A hydrophobic groove poses a particular chemical problem. It offers few polar groups to steer a partner into place, so a binder must match it largely by shape while accommodating the charges at its rim. The site considered here, on DEAD-box ATP-dependent RNA helicase 5 isoform X2 from fabids, is such a surface, formed by mostly nonpolar strands and flanking helices. All structures and outcomes described are computed predictions, and none has been measured experimentally.

The target sequence, which may be a single domain, is: MHVLGKRKGKTAKTVNPLCLVLAPTRELADQIWDVLRDAGEPCGVKTICLYGGTSKGPQISSLKSGIDIVIATPGRLKDLMEMNVCHLTEVSFVVLDEADRMLDMGFRQEVRLILSNTCSARQMIMFSATWPLDVHTLAEEYMDPNPVKVVVGSEDTAANHDVLQIVEVLDDHLRDNRLNALLEKYHKAQRY

The starting design, a 63-residue minibinder, is: SSKKLKLVAITVFKDPDLPDDEVNIAFLDSRGDVSIVPPRKEDVKKTILLIFLKFFIQALESQ

A model of the two together, with the target as the first chain:
């Protein structure tokens, strides 16, 4: 049962985004947008990609029409939030892509502002090739206290730049038991 | 409600029977089901994003 906007006024569709992906560059944001748009479109998921160097007018119009997933660079998203045309208070799924790079490019304050405006019960994934103190501090502030850290690569390539950080957990009791079960099944699957 | 699945855990591991450029991604949902997909290493991020999207869509449908 849907209630879409005001009962007595003009029909208004006030759909705030539920998922946010932050990336450091236009090129990476476009790549992520291609993946999520193509996968989400058959399911009726509406996506938008927001970055600088492009006209704000079409972005504002699309946001007002209702968007489920925002993919953005930090600077442009901050601008649109300050204009009150993008409200992140209902965002409960967050992805940070290349977090170390976003901090290196000087987006630390923008990223922190953006994350502070998302739902506190968010589920969050962070991708980062390196884990300097700045990235560690960001994860401690905004991610679940017990994130699952995943390193992509073999022990033979310890300097591998494909280090991935994955955070889940909405229930700590389930996580402890299920992580052990996952590790046990990993052993079984590997041996086949 | 009762239809809302959540991503509980995800891990990446190497199956020695797979080519060197392939890995397994295993993920656990809130019902206790484990799924395994075998992307190439270059596709790990894309695959994790698609897994995340799956749970996002599930959350939307339960709203």
């Amino acid at each position: 049962m849907h209630v879409l906007g005001k009962r007595k006024g003009k029909t208004a569709k006030t759909v705030n985004p539920l998922c946010l992906v932050l990336a450091p560059t236009r090129e990476l944001a476009d790549q992520i947008w291609d993946v999520l748009r193509d996968a989400g479109e058959p399911c009726g998921v509406k996506t938008i990609c927001l970055y600088g160097g492009t006209s704000k007018g079409p972005q504002i119009s699309s946001l007002k029409s209702g968007i489920d997933i925002v993919i953005a660079t930090p600077g442009r998203l901050k601008d649109l939030m300050e204009m009150n045309v993008c409200h992140l208070t209902e965002v409960s799924f967050v992805v940070l892509d290349e977090a170390d790079r976003m901090l290196d490019m000087g987006f630390r304050q923008e990223v922190r502002l953006i994350l502070s405006n998302t739902c506190s019960a968010r589920q969050m994934i962070m991708f980062s090739a390196t884990w300097p103190l700045d990235v560690h501090t960001l994860a401690e502030e905004y991610m679940d206290p017990n994130p699952v850290k995943v390193v992509v690569g073999s022990e033979d390539t310890a300097a591998n730049h494909d280090v991935l950080q994955i955070v889940e957990v909405l229930d700590d009791h389930l996580r402890d038991n299920r992580l052990n079960a996952l590790l046990e099944k990993y052993h079984k699957a590997q041996r086949y | 409600s009762s239809k809302k699945l959540k991503l509980v855990a995800i891990t990446v591991f190497k199956d020695p029977d797979l080519p060197d450029d392939e890995v397994n991604i295993a993920f656990l949902d809130s019902r206790g089901d484990v799924s395994i997909v075998p992307p190439r290493k270059e596709d790990v991020k894309k695959t994790i994003l698609l897994i995340f999207l799956k749970f996002f869509i599930q959350a939307l449908e339960s709203q």

The binder lays its helix along the target's strands and an adjoining helix, while its own strands reach target residues that include Val150, Leu182 and Tyr186. Each trial applies a set of swaps, always at binder positions, to the running best.

Trial 1 combines T11D, F13Y and A59Y. On the binder's first strand, Thr11 grazes target Val150 and Phe13 rests on target Tyr186, while Ala59 in the helix meets target Phe93. The modelled interface improves, and this becomes the running best. Asp11 now lies against target His187, Tyr13 keeps its predecessor's partner, and Tyr59 adds a hydrogen bond to target Ser92. A ring bearing a hydroxyl plausibly suits the boundary between Phe93 and Ser92, although no single swap can be credited.

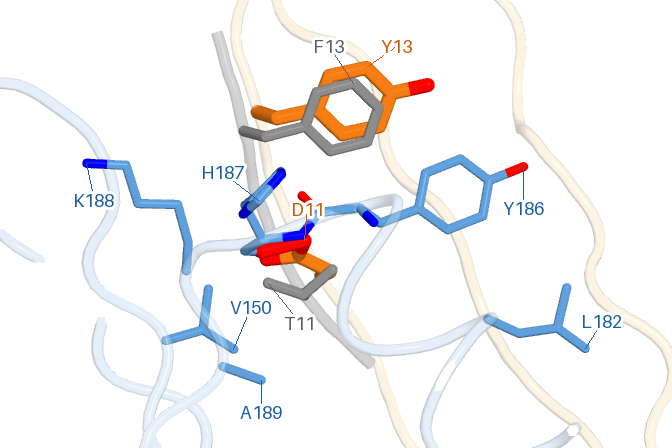
T11D and F13Y near target Val150, Tyr186 and His187, with old side chains in gray, new ones in orange and target residues in blue. The close-ups each come from a single predicted structure, whose polar contacts are dashed; only those that persist from model to model count as bonds in the text.

Trial 2 makes L7E, R31L, D43G and Y59D. Of the binder's loop residues here, only Leu7 engages the target, through a backbone hydrogen bond to Gln123; Tyr59 contacts target Ser92 and Phe93. The set is predicted to be severely damaging and is discarded. The variant cannot be placed reliably, so its contacts are unknown. A carboxylate beside target Phe93 is one possible cost.

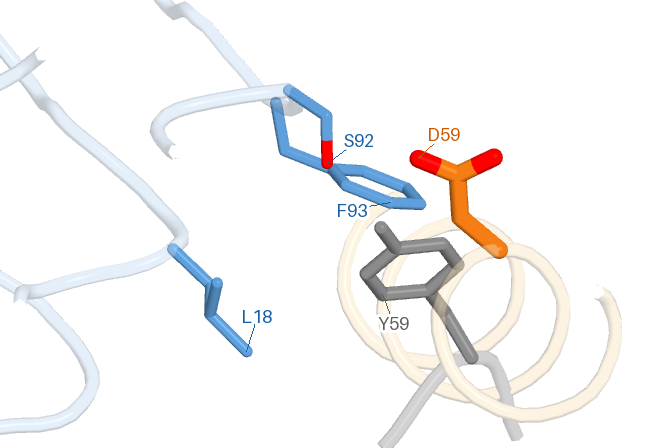
Y59D, overlaid on the earlier design's pose, beside target Leu18, Ser92 and Phe93.

Trial 3 pairs Y13V with L50Q, replacing the ring on target Tyr186 and a helix leucine on target Val35. Predicted binding is essentially unchanged, and the running best stands. Val13 still reaches Tyr186, whereas Gln50 only brushes Val35. Apparently neither the ring nor the leucine is indispensable.

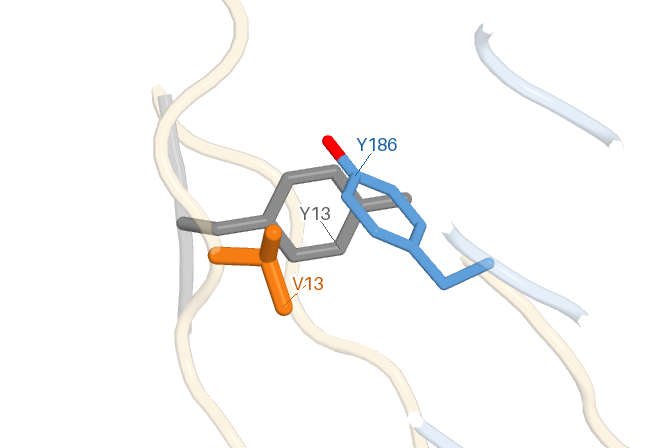
Y13V beside target Tyr186.

Trial 4 introduces I10A, F52L, K54Q and Y59L. In the binder's helix, Phe52 sits among target Phe93, Val94, Val95, Gln123 and Ile125, Tyr59 meets Ser92 and Phe93, and Lys54 has no lasting partner. Binder Ile10 lightly touches the target around Val150 and Ile166. The variant is expected to be a much weaker binder and is dropped. No dependable arrangement emerges. Leucine may underfill the space around position 52, though the other swaps could contribute.

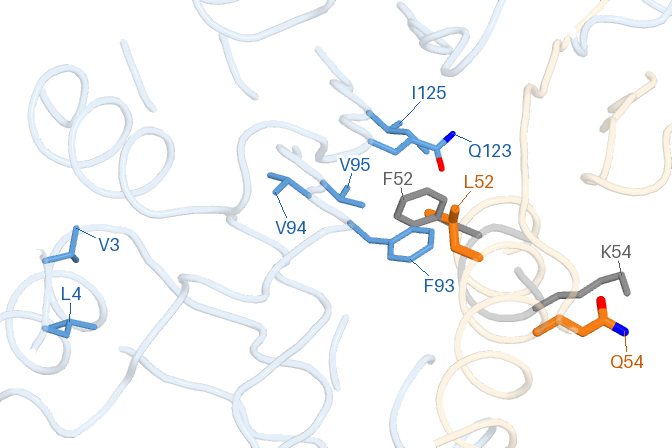
F52L and K54Q, with target residues including Phe93, Val95 and Ile125.

Trial 5 tests D33N in the third strand and K54E in the helix, where neither original residue holds a steady contact. The pair is predicted to boost binding and is carried forward. The new side chains also stay clear of the target, and binder Tyr59 loses its hydrogen bond, so the contacts at these positions do not explain the gain.

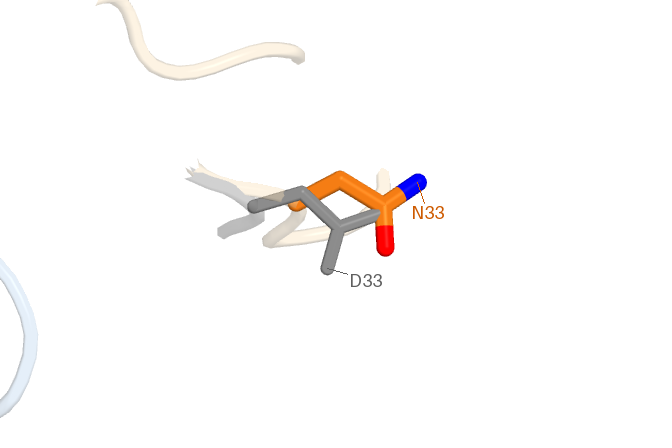
D33N, with no target residue close enough to be drawn.

Trial 6 joins Y13L to F56H. Binder Tyr13 now lies on target Tyr186 and His187, and Phe56 projects from the helix into a pocket of target Leu18, Cys19, Asp68, Ile69 and Phe93. Predicted binding is sharply reduced, and neither swap is kept. The binder's placement becomes uncertain. A smaller, polar imidazole probably suits this mostly nonpolar pocket poorly, although its effect is not isolated.

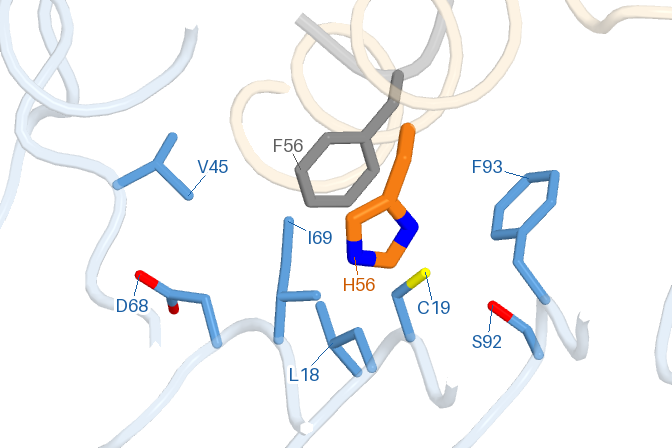
F56H among target Leu18, Cys19, Ile69 and Phe93.

Trial 7 comprises K4P, R31Y and I36V. The binder's loop residues Lys4 and Arg31 lack stable partners, while Ile36 in the third strand leans on target Tyr186. The swaps are predicted to be tolerated, without displacing the running best. In a shifted pose, Pro4 remains free, Tyr31 skims target Arg175 and Val36 skims target Ala189, which suggests that these positions are peripheral.

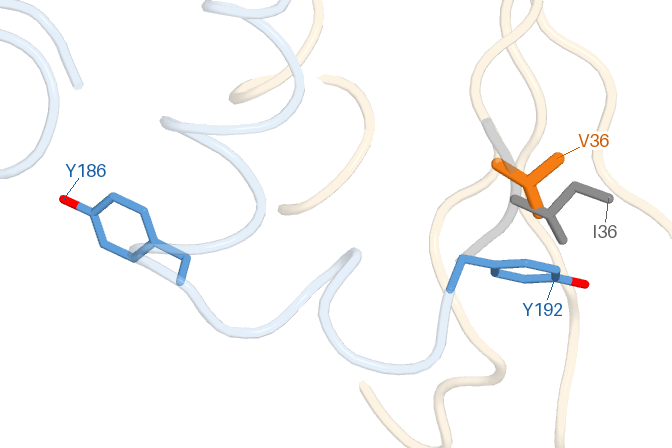
I36V near target Tyr186 and Tyr192.

Trial 8 places tryptophans in the helix through K45W and Y59W. Binder Lys45 lies against target Phe127 and forms a salt bridge with target Asp97, and Tyr59 rests on target Phe93. The modelled interface deteriorates, so the pair is set aside. The binder moves, with Trp45 touching target Ile32 and Phe127, and Trp59 touching target Leu18, Ser92 and Phe93. The added nonpolar surface may fail to repay the lost salt bridge, or its bulk may displace the helix.

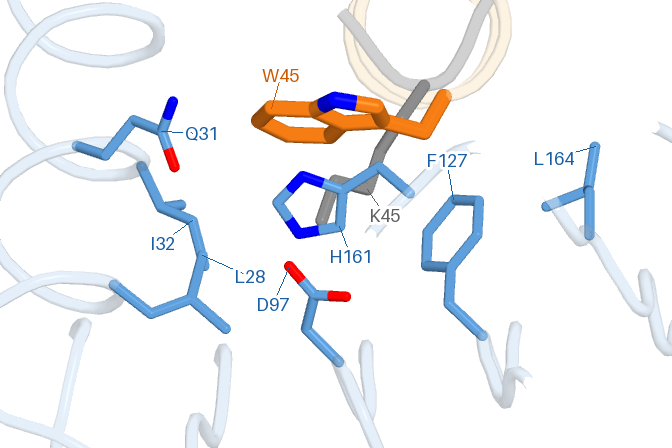
K45W near target Ile32, Asp97 and Phe127.

Trial 9 applies Y13H, K46A and I48V. Binder Tyr13 contacts target Tyr186 and His187, while Lys46 and Ile48 in the helix meet target Val35 and Phe127, respectively. The combination is predicted to diminish binding greatly and is rejected. Although the pose changes, His13 retains Tyr186, Val48 retains Phe127, and Ala46 just reaches Val35. Several small packing losses may add up, but the contacts hardly account for so large a decline.

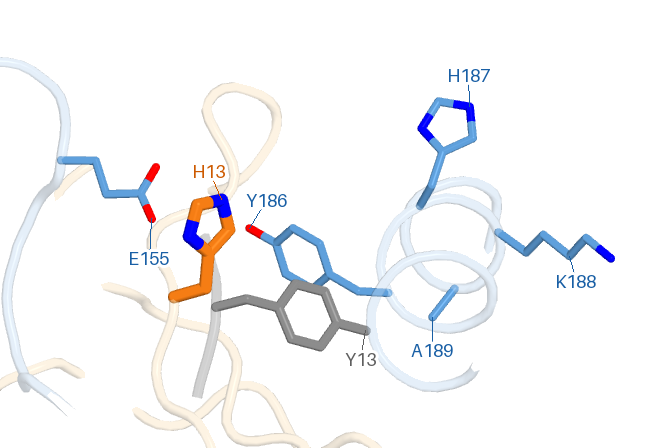
Y13H near target Glu155, Tyr186 and His187.

Trial 10 brings together D11Y, L49Q and F56V. In the running best, Asp11 forms a salt bridge with target Arg191, Leu49 in the helix covers target Val95 and Phe127, and Phe56 fills its pocket. A far weaker binder is expected, and the swaps are abandoned. No trustworthy pose is found. Removing a charge pair, burying an amide and shrinking the pocket residue could each be responsible.

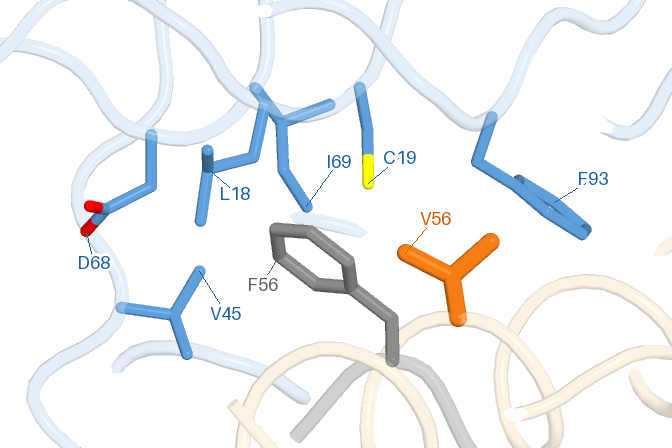
F56V among target Leu18, Val45, Ile69 and Phe93.

Trial 11 makes R31Y in a loop and S35T in the third strand, both at positions without persistent target contact. Predicted binding is about the same, so the running best is retained. The binder shifts, but neither new residue engages the target, which is consistent with the neutral result.

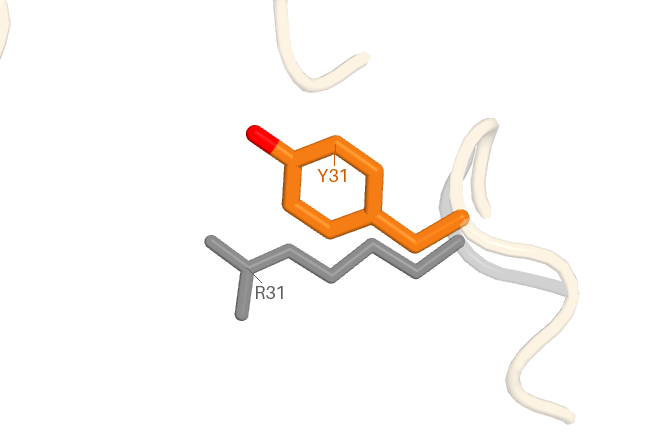
R31Y, with no target residue within drawing distance.

Trial 12 introduces charges through V34D and F56R. Binder Val34, in the third strand, has no steady partner at this stage, whereas Phe56 occupies the pocket by target Leu18 and Ile69. The modelled interface deteriorates drastically, and the pair is not adopted. The complex has no well-defined geometry. Target Asp68 might seem a partner for arginine, but burying a charge among its nonpolar neighbours is probably costly. Aspartate may also unsettle the binder's strand.

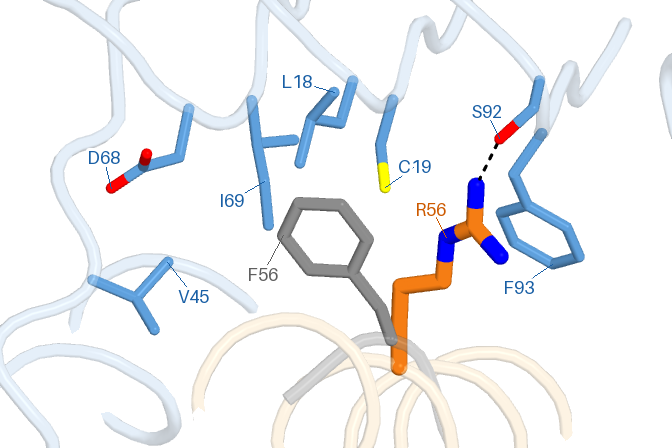
F56R near target Leu18, Asp68, Ile69 and Phe93.

Trial 13 consists of K14P, L50F and E61K. Binder Lys14 lies in a loop without a regular partner, Leu50 touches target Val35, and Glu61 near the helix end grazes target Met1 and Val3. Predicted binding is reduced, leaving the running best in place. In an altered pose, Phe50 reaches target Ala39 as well as Val35, while Pro14 and Lys61 make no lasting contact. The larger ring may nudge the helix, though the proline or the charge reversal could equally matter.

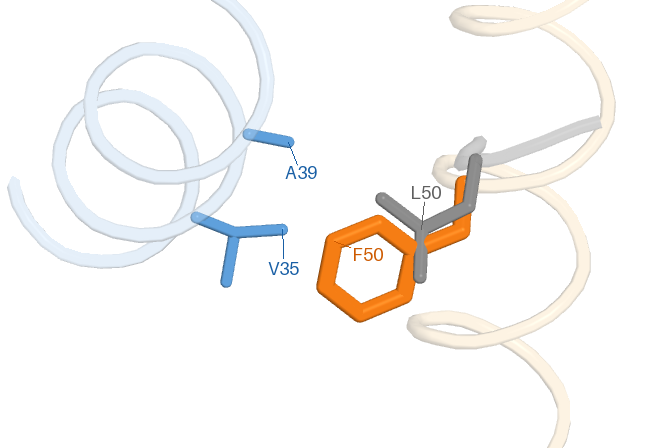
L50F beside target Val35 and Ala39.

Trial 14 couples I36Y with F56M, changing the binder residues on target Tyr186 and in the pocket beside target Ile69. The pair is predicted to be damaging and is left behind. As the binder repositions, Tyr36 loses touch with the target, but Met56 settles against target Leu18, Cys19, Val45, Ile69 and Phe93. Its nonpolar length may explain why a defined pose survives, while the decline could stem from either swap.

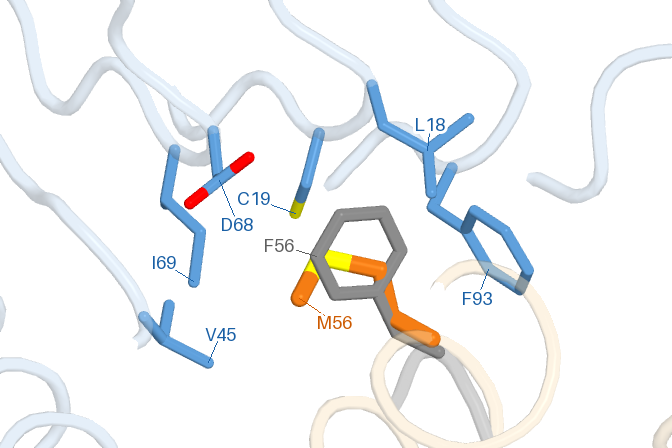
F56M among target Leu18, Cys19, Val45, Ile69 and Phe93.

Trial 15 alters the helix with F52K and F55M. Binder Phe52 covers the target strands around Val95 and Ile125, and Phe55 only brushes target Phe93. Predicted binding is greatly reduced, and both swaps are discarded. The binder can no longer be positioned with confidence. Putting a charged amine on that hydrophobic floor seems a likelier cause than changing the marginal Phe55.

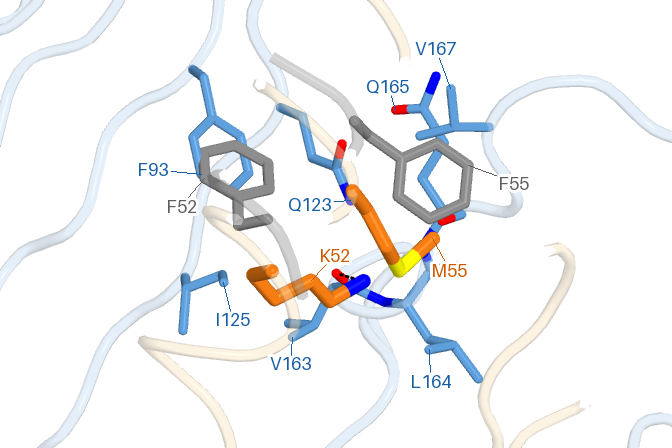
F52K and F55M near target Phe93, Gln123, Ile125 and Leu164.

Trial 16 combines K4P, L5P and P38T in loops with S35T in the third strand. None of the original residues contacts the target consistently. The set is predicted to be advantageous and becomes the running best. The new residues likewise have no steady partners, but the pose adjusts and binder Leu60 gains contact with target Asp68. The prolines might stiffen the binder's amino terminus, though the contacts offer no clear explanation.

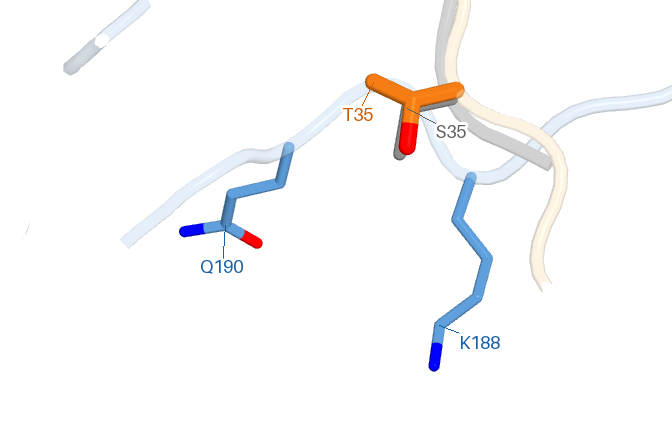
S35T near target Lys188 and Gln190.

This design is the overall best, carrying T11D, F13Y and A59Y from trial 1, D33N and K54E from trial 5, and K4P, L5P, S35T and P38T from trial 16. Its interface is modelled with confidence, and it is expected to be a much stronger binder than the start.

Its sequence is: SSKPPKLVAIDVYKDPDLPDDEVNIAFLDSRGNVTIVTPRKEDVKKTILLIFLEFFIQYLESQ

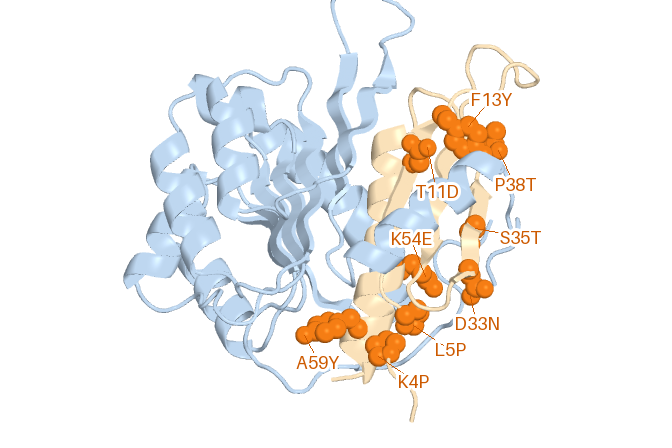
The whole final complex, with the target in pale blue, the binder in pale orange and side chains that differ from the start as orange spheres.

The predictions favor a binder whose helix carries the interface, with Phe52 over target Val95 and Ile125 and Phe56 in the pocket by target Leu18 and Ile69. Aliphatic residues at binder positions 48, 49, 53 and 57 complete this face, flanked by Lys45 paired with target Asp97 and Tyr59 on target Phe93. The binder's strands add nonpolar contacts, including Val12 on target Val150 and Val152, and Ala26 and Val34 on target Leu182. Because the swaps came in groups, individual preferences remain inferences. Even so, the predictions argue against smaller, polar or charged residues at binder positions 52 and 56, against trimming the helix's other contacts together, and against tryptophans at both 45 and 59. They favor preserving the hydrophobic core while exploring its rim and the positions outside the interface.